An arginine stands out from a loop at one side of this binding site, offering both a positive charge and a long side chain to lean against. Beside it lie a proline, a few nonpolar side chains and the edge of a β-strand. They belong to the target, a gamma-butyrobetaine hydroxylase-like N-terminal domain-containing protein from Acuticoccus.

Target sequence: MQPIPWPTRLTVNRDHSVLTVDYDDGTRHAVSAELLRVMTPSAERTGHGARQVIGGKRGVTIRSIDPVGRYAVRIGFDDGHDTGLYTFETLHNLGTSPDELFAAYEAELAKVALSRDRPGIAPAPS

Starting minibinder, 66 residues: MIIFFLLPNDSILQVIEEDGKYTHLYAELDEKDRIIKEILFIIENPKRIEYKMEGNTVHIFYELKN

Folding the sequences together gives this model.
Amino acid sequence: MQPIPWPTRLTVNRDHSVLTVDYDDGTRHAVSAELLRVMTPSAERTGHGARQVIGGKRGVTIRSIDPVGRYAVRIGFDDGHDTGLYTFETLHNLGTSPDELFAAYEAELAKVALSRDRPGIAPAPS
Amino acid sequence: MIIFFLLPNDSILQVIEEDGKYTHLYAELDEKDRIIKEILFIIENPKRIEYKMEGNTVHIFYELKN
């Protein structure tokens, strides 16, 4: 397992649509609020043994970020979801290839008859 | 706009900007994540504001409007 760099600054932009994370090695990641929301590490997504796909989150914004311990932040969204605890490792993983993650998410939405505009939660396709 | 500076000594500077009002909350935490020092200050409608992180310090440079 390779060590990840340590975050030094987290920035939510003015319209609250993007989280930017700066790291001590000079790396800068940008993760959309929608990607954060649909990749939530909360039970809503991880389910009871079956990962869930979440639709209808186009345009969701970050409402709050609160540090939890020394290795994570709780992120709240304008849809009322605030149970996701994002470790700095999770944030780094989301920021490494966000476009690839989002494309895979869009493909999963199509397979379960959801969309970025159609709300709902469905088990991930096998 | 929300900014969190995560300092090497586990101090945090939170900056929240709304309509030109910059609210700054500096907090030092102990090993149990309890706040042991907290400083709040506000800069309203600066002409320019800039942050530079150096070691365990965030320098705030600002220019007030005429």
């Amino acid at each position: 397992m390779q060590p990840i760099p340590w975050p030094t600054r987290l920035t939510v932009n003015r319209d609250h649509s993007v989280l930017t994370v700066d790291y001590d090695d000079g790396t800068r990641h940008a993760v959309s609020a929608e990607l954060l929301r649909v990749m939530t590490p909360s039970a809503e997504r991880t389910g009871h043994g079956a990962r869930q796909v979440i639709g209808g989150k186009r345009g969701v914004t970050i409402r709050s970020i609160d540090p939890v311990g020394r290795y994570a932040v709780r992120i709240g969204f304008d849809d009322g979801h605030d149970t996701g605890l994002y470790t700095f490792e999770t944030l780094h993983n989301l920021g490494t290839s966000p476009d690839e993650l989002f494309a895979a998410y869009e493909a999963e939405l199509a397979k379960v008859a959801l969309s970025r505009d159609r709300p709902g939660i469905a088990p991930a396709p096998s | 706009m929300i900014i969190f500076f995560l300092l090497p000594n586990d101090s945090i500077l939170q900056v929240i900007e709304e309509d030109g009002k910059y609210t700054h909350l500096y907090a030092e935490l102990d090993e149990k994540d309890r706040i042991i020092k907290e400083i709040l200050f506000i800069i309203e409608n600066p002409k320019r504001i800039e942050y530079k992180m150096e070691g365990n310090t965030v320098h705030i440079f600002y220019e007030l409007k005429n």

All structures and binding effects here are model predictions, and experiments might show something different.

The binder's first strand pairs with the target's edge, with Ile2, Phe4 and Leu6 making backbone hydrogen bonds to target Val12, Leu10 and Thr8. Its second strand passes target Pro67, and its aspartates gather around the loop arginine, Arg70. Each variant is built on and compared with the best design so far, called the reference.

What does D10M do to a second-strand aspartate that lies against target Arg70 and forms a salt bridge with it? The predicted effect is neutral, and the reference stays. Met10 still touches Arg70 and also reaches target Trp6, so nonpolar contact may offset the lost charge pair.

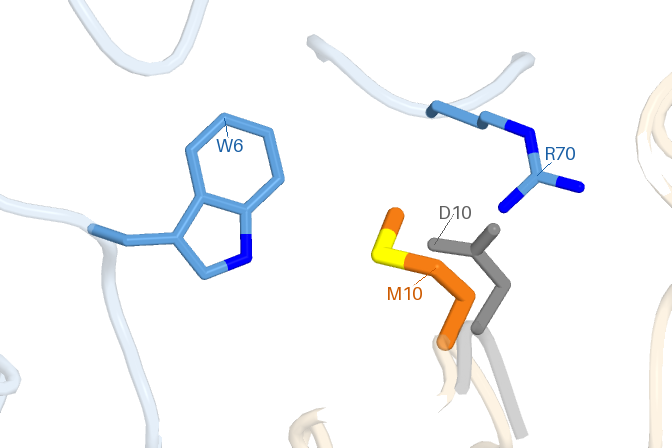
D10M beside target Trp6 and Arg70, with the old side chain gray, the new one orange and target residues blue. Each close-up shows one of several predicted models, with close polar atoms joined by dashes; the text counts only contacts that most of the models share.

How does E28D+D33N fare? Binder Glu28 has no steady target contact, while Asp33, in a loop, touches target Gly69 and pairs with the charge of Arg70. The variant is predicted to destabilize the complex greatly, and no reliable binding arrangement emerges. Neutralizing Asp33 is the likelier cause, though neither mutation is tested alone.

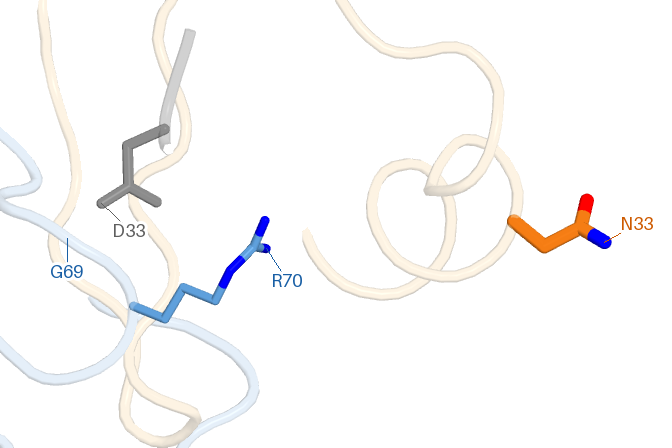
D33N near target Gly69 and Arg70, with the variant laid onto the reference pose.

What about I12W+M53S, where second-strand Ile12 rests on target Pro67 and fifth-strand Met53 on target Thr8? The pair is computed to be favorable and becomes the reference. Trp12 stays on Pro67, while Ser53 makes no steady contact. Elsewhere, binder Met1 gains a backbone hydrogen bond to target His16, and binder Gln14 bonds to the backbone of target Ile65. Aromatic rings often stack well on proline, which may explain the gain, but the credit cannot be divided.

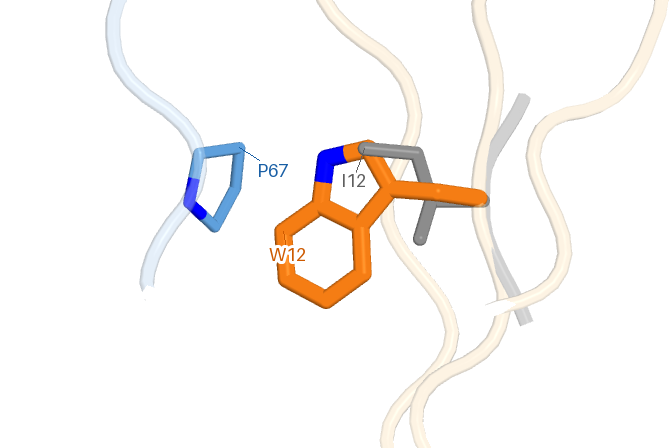
I12W beside target Pro67.

What happens with F4W+L6K in the paired strand? Besides their backbone bonds, Phe4 touches target Pro67, and Leu6 sits among target Pro7, Thr8 and Leu10. The predicted effect is strongly negative, and the binder cannot be placed with confidence. Lysine may bring a charge into largely nonpolar surroundings, or tryptophan may be too bulky.

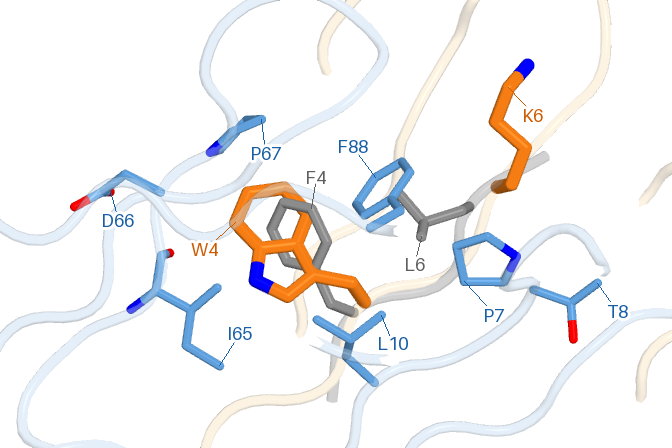
F4W+L6K laid onto the reference pose, near target Pro7, Thr8, Leu10, Ile65, Pro67 and Phe88.

How does the complex respond to Q14Y+E31Q, given that binder Gln14 bonds to the backbone of target Ile65 and the binder's loop residue Glu31 only grazes Arg70? This variant is computed to be highly unfavorable and has no dependable pose. A rigid tyrosine may be unable to replace glutamine's hydrogen bond, although E31Q could contribute.

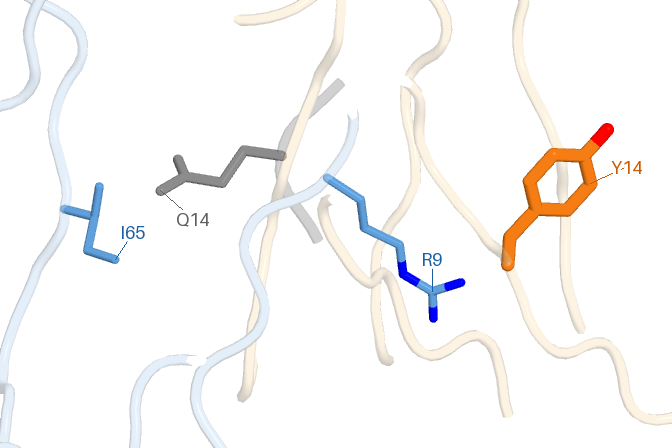
Q14Y overlaid on the reference pose, with target Arg9 and Ile65.

And F4W alone, enlarging the ring that touches target Pro67? Predicted binding is essentially unchanged, so Phe4 stays. Trp4 keeps the strand pairing, touches target Leu10, Ile65 and Pro67, and bonds to the Ile65 backbone. However, binder Trp12 loses Pro67 and binder Gln14 loses its hydrogen bond, so gains and losses may cancel. This points to L6K as the main problem in F4W+L6K.

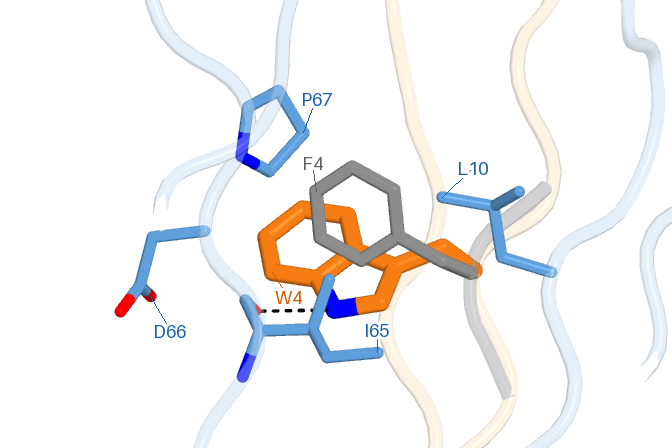
F4W among target Leu10, Ile65, Asp66 and Pro67.

What follows when W12S puts serine in place of the tryptophan on target Pro67? The mutation is predicted to destabilize the complex severely, leaving the binder's position uncertain. Since isoleucine and tryptophan both support a modelled complex, position 12 appears to need a substantial nonpolar side chain over the proline.

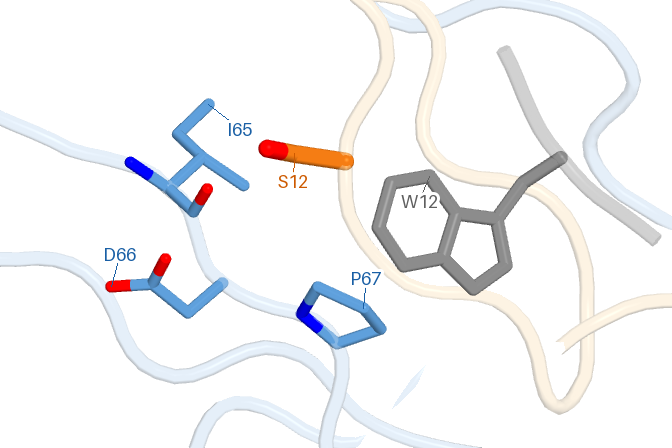
W12S laid onto the reference pose, beside target Ile65, Asp66 and Pro67.

Where does D10G+Q14R lead, replacing the aspartate paired with target Arg70 and the glutamine bonded to target Ile65? Its predicted effect is positive, and both mutations enter the reference. Binder Arg14 forms a salt bridge with target Asp66. Gly10 hardly meets Arg70, but its neighbor Asn9 gains a backbone hydrogen bond to that residue. The new charge pair, glycine's backbone freedom or both may be responsible.

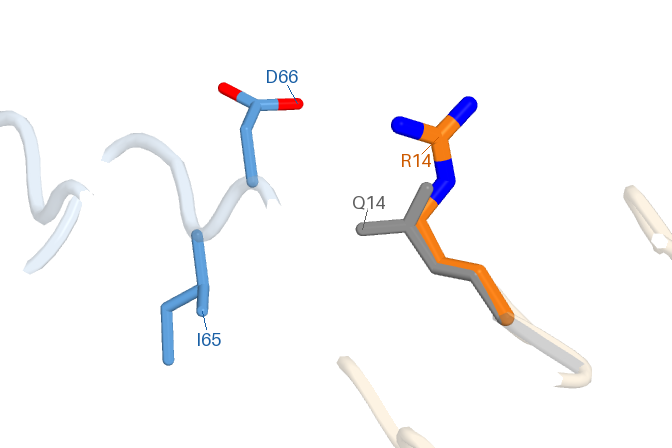
Q14R beside target Ile65 and Asp66.

What comes of F4I+E17W? Phe4 now touches target Leu10, Ile65 and Pro67, while second-strand Glu17 forms a salt bridge with the target's own Arg14. The combination is computed to be very unfavorable, and no convincing docked arrangement is found. Tryptophan cannot keep the charge pair, and isoleucine's branch next to the backbone may fit poorly, so either could be at fault.

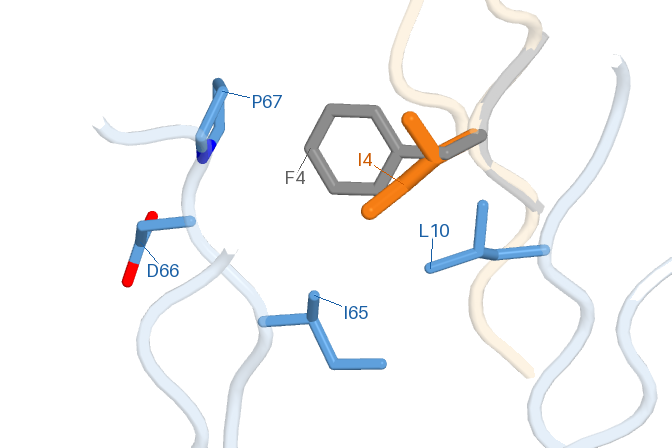
F4I among target Leu10, Ile65, Asp66 and Pro67.

How does M1Y+E31Q compare, when Met1 has a backbone hydrogen bond to target His16 and Glu31 just brushes target Arg70? The predicted effect is negative. Tyr1 lies against target Asn13 and Arg14 without the His16 bond, while Gln31 remains marginal. Losing that bond is a plausible cause, as is removing a negative charge near Arg70.

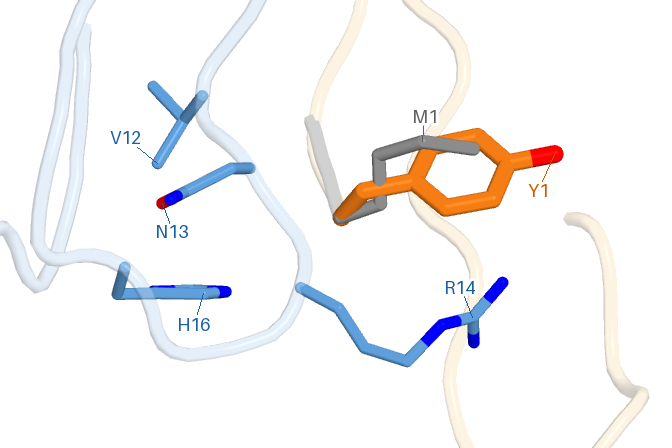
M1Y near target Val12, Asn13, Arg14 and His16.

What does F4L do, exchanging the ring that touches target Leu10, Ile65 and Pro67 for a smaller aliphatic group? It is predicted to stabilize the complex greatly and becomes the reference. Leu4 keeps the backbone bond and the contacts with Leu10 and Pro67, but drops Ile65. The contacts alone do not explain so large a gain. Perhaps leucine fits between the chains more comfortably than either aromatic residue.

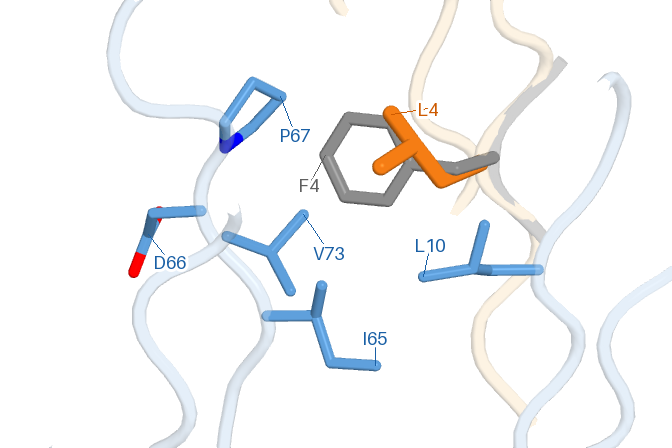
F4L among target Leu10, Ile65, Asp66, Pro67 and Val73.

What is the effect of I2E+L29S? Ile2 pairs with the backbone of target Val12 and nestles against Val12 and His16, while third-strand Leu29 leans on target Arg70. The variant is computed to be strongly unfavorable, with no trustworthy pose. Each mutation makes a nonpolar contact residue polar, so either end of the interface may suffer.

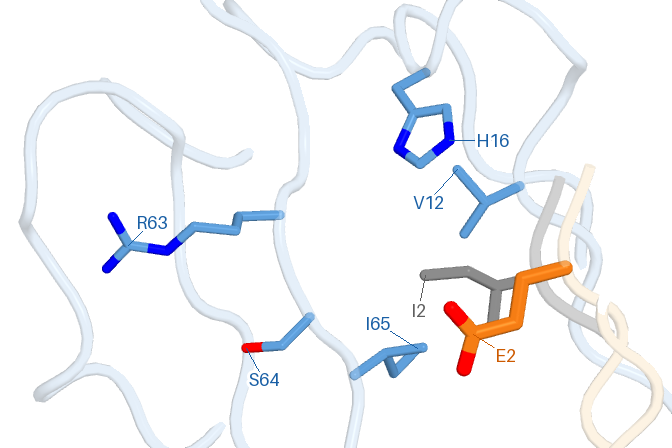
I2E near target Val12, His16, Arg63, Ser64 and Ile65.

How about M1Q+L6Y, with Met1 bonded to target His16 and Leu6 set against target Pro7, Thr8 and Phe88? This pair is predicted to destabilize the complex. Gln1 keeps the His16 bond and adds contact with target Arg14. Tyr6 keeps its backbone bond and touches Thr8 and Phe88, but trades Pro7 for target Leu10. As with lysine, a longer side chain with a polar tip may suit this spot less well than leucine, though M1Q could share the blame.

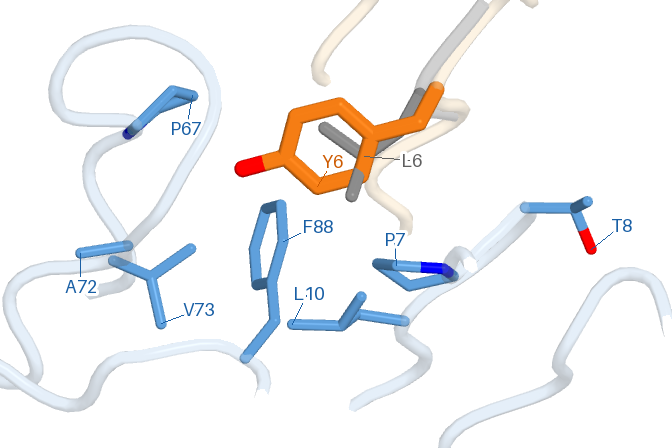
L6Y among target residues including Pro7, Thr8, Leu10 and Phe88.

What if M1T+L29N changes the methionine bonded to target His16 and the leucine resting on target Arg70? The predicted effect is sharply negative, and the binding geometry is unresolved. The resemblance to I2E+L29S suggests that position 29 prefers a nonpolar side chain along the arginine, but neither variant isolates it.

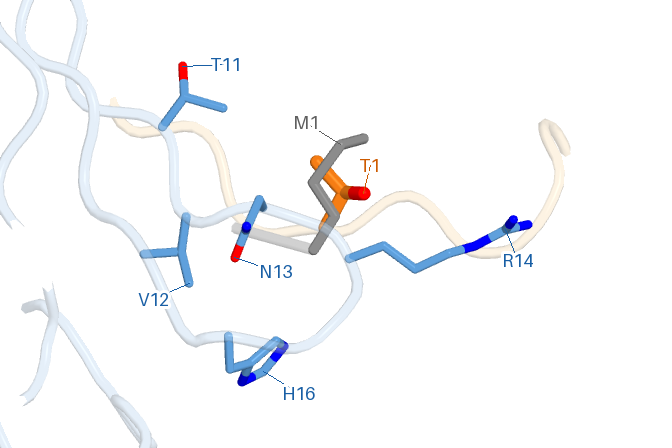
M1T beside target Thr11, Val12, Asn13, Arg14 and His16.

How does M1E+Y62L turn out, when Met1 bonds to target His16 and sixth-strand Tyr62 has no lasting target contact? It is computed to be unfavorable. Glu1 loses the bond and only skims target Thr11 through Arg14 and His16, while Leu62 stays off the interface. A loosened strand end could explain this, as could a change within the binder's fold.

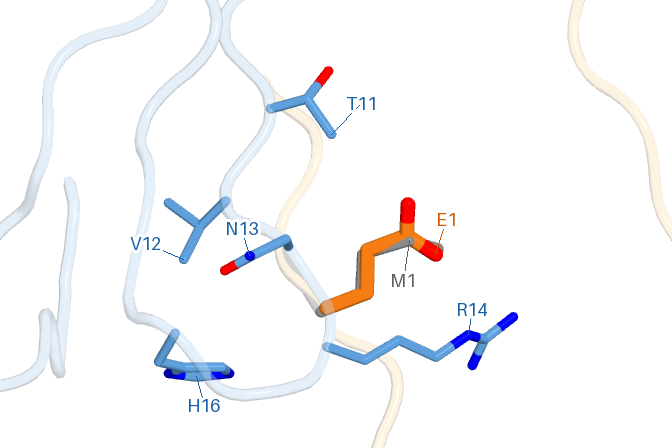
M1E, from M1E+Y62L, near target Thr11, Val12, Asn13, Arg14 and His16.

What about M1E+F61I, which joins the same change at the His16 bond to one at binder Phe61, also without steady target contact? The predicted effect is again negative. Glu1 makes the same glancing contacts, and Ile61 gains no steady ones. The shared M1E is the natural suspect, although both variants also remove an aromatic residue from the sixth strand.

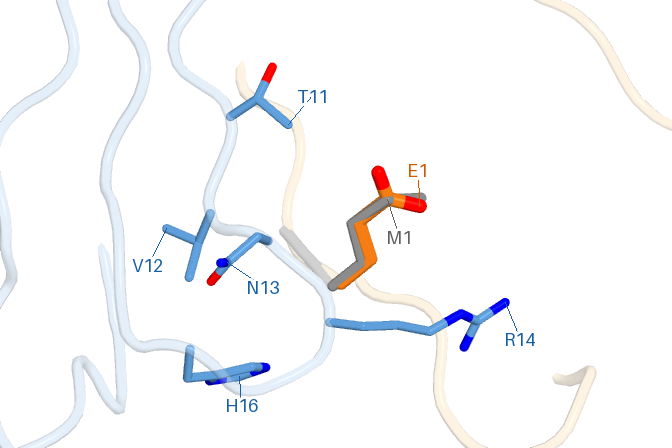
M1E, from M1E+F61I, near target Thr11, Val12, Asn13, Arg14 and His16.

What does F5W do to the first-strand ring lying against target Arg9? The computed effect is about neutral, and the reference keeps Phe5. Trp5 meets the same arginine, which suggests that either ring offers it enough surface.

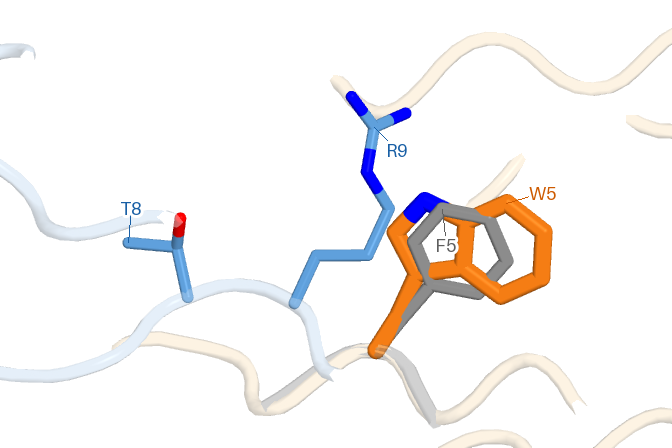
F5W beside target Thr8 and Arg9.

The best design overall carries F4L+D10G+I12W+Q14R+M53S. Together these mutations are predicted to stabilize the complex greatly relative to the start, and the interface is modelled with confidence.

Final sequence: MIILFLLPNGSWLRVIEEDGKYTHLYAELDEKDRIIKEILFIIENPKRIEYKSEGNTVHIFYELKN

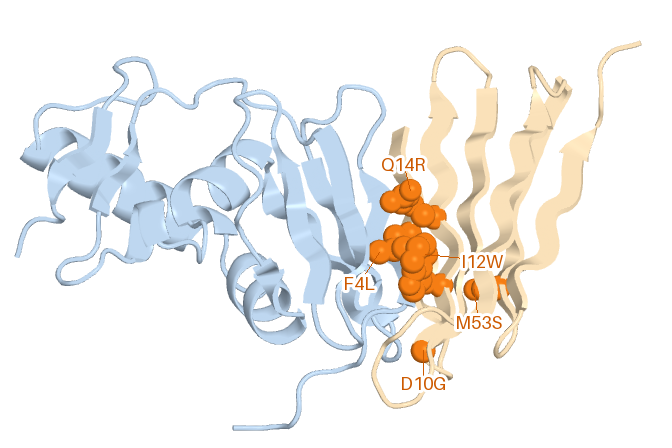
The whole final complex, with the target pale blue, the binder pale orange and side chains that differ from the start as orange spheres.

Against this target, the predictions favor a binder strand that pairs with the backbone of target Thr8, Leu10 and Val12 and presents aliphatic side chains: isoleucine at position 2 and leucine at 4 and 6. Leu4 has the clearest support, ranking well above aromatic residues that touch more of the target. On the strand's other face, Ile3 and an aromatic residue at 5 meet target Arg9. Position 12 favors a large nonpolar side chain over target Pro67.

The evidence around this core comes from paired mutations and is less certain. It favors complementary charges, with binder Arg14 facing target Asp66, binder Glu17 facing target Arg14, and binder Asp33 facing target Arg70. It also favors keeping binder Leu29 against Arg70 and binder Met1 beside target His16, whereas position 10 needs no charge. The predictions argue against a small polar residue at 12 and, more tentatively, against polar or charged residues at 2, 6 and 29, replacing Met1, or removing the acids at 17 and 33.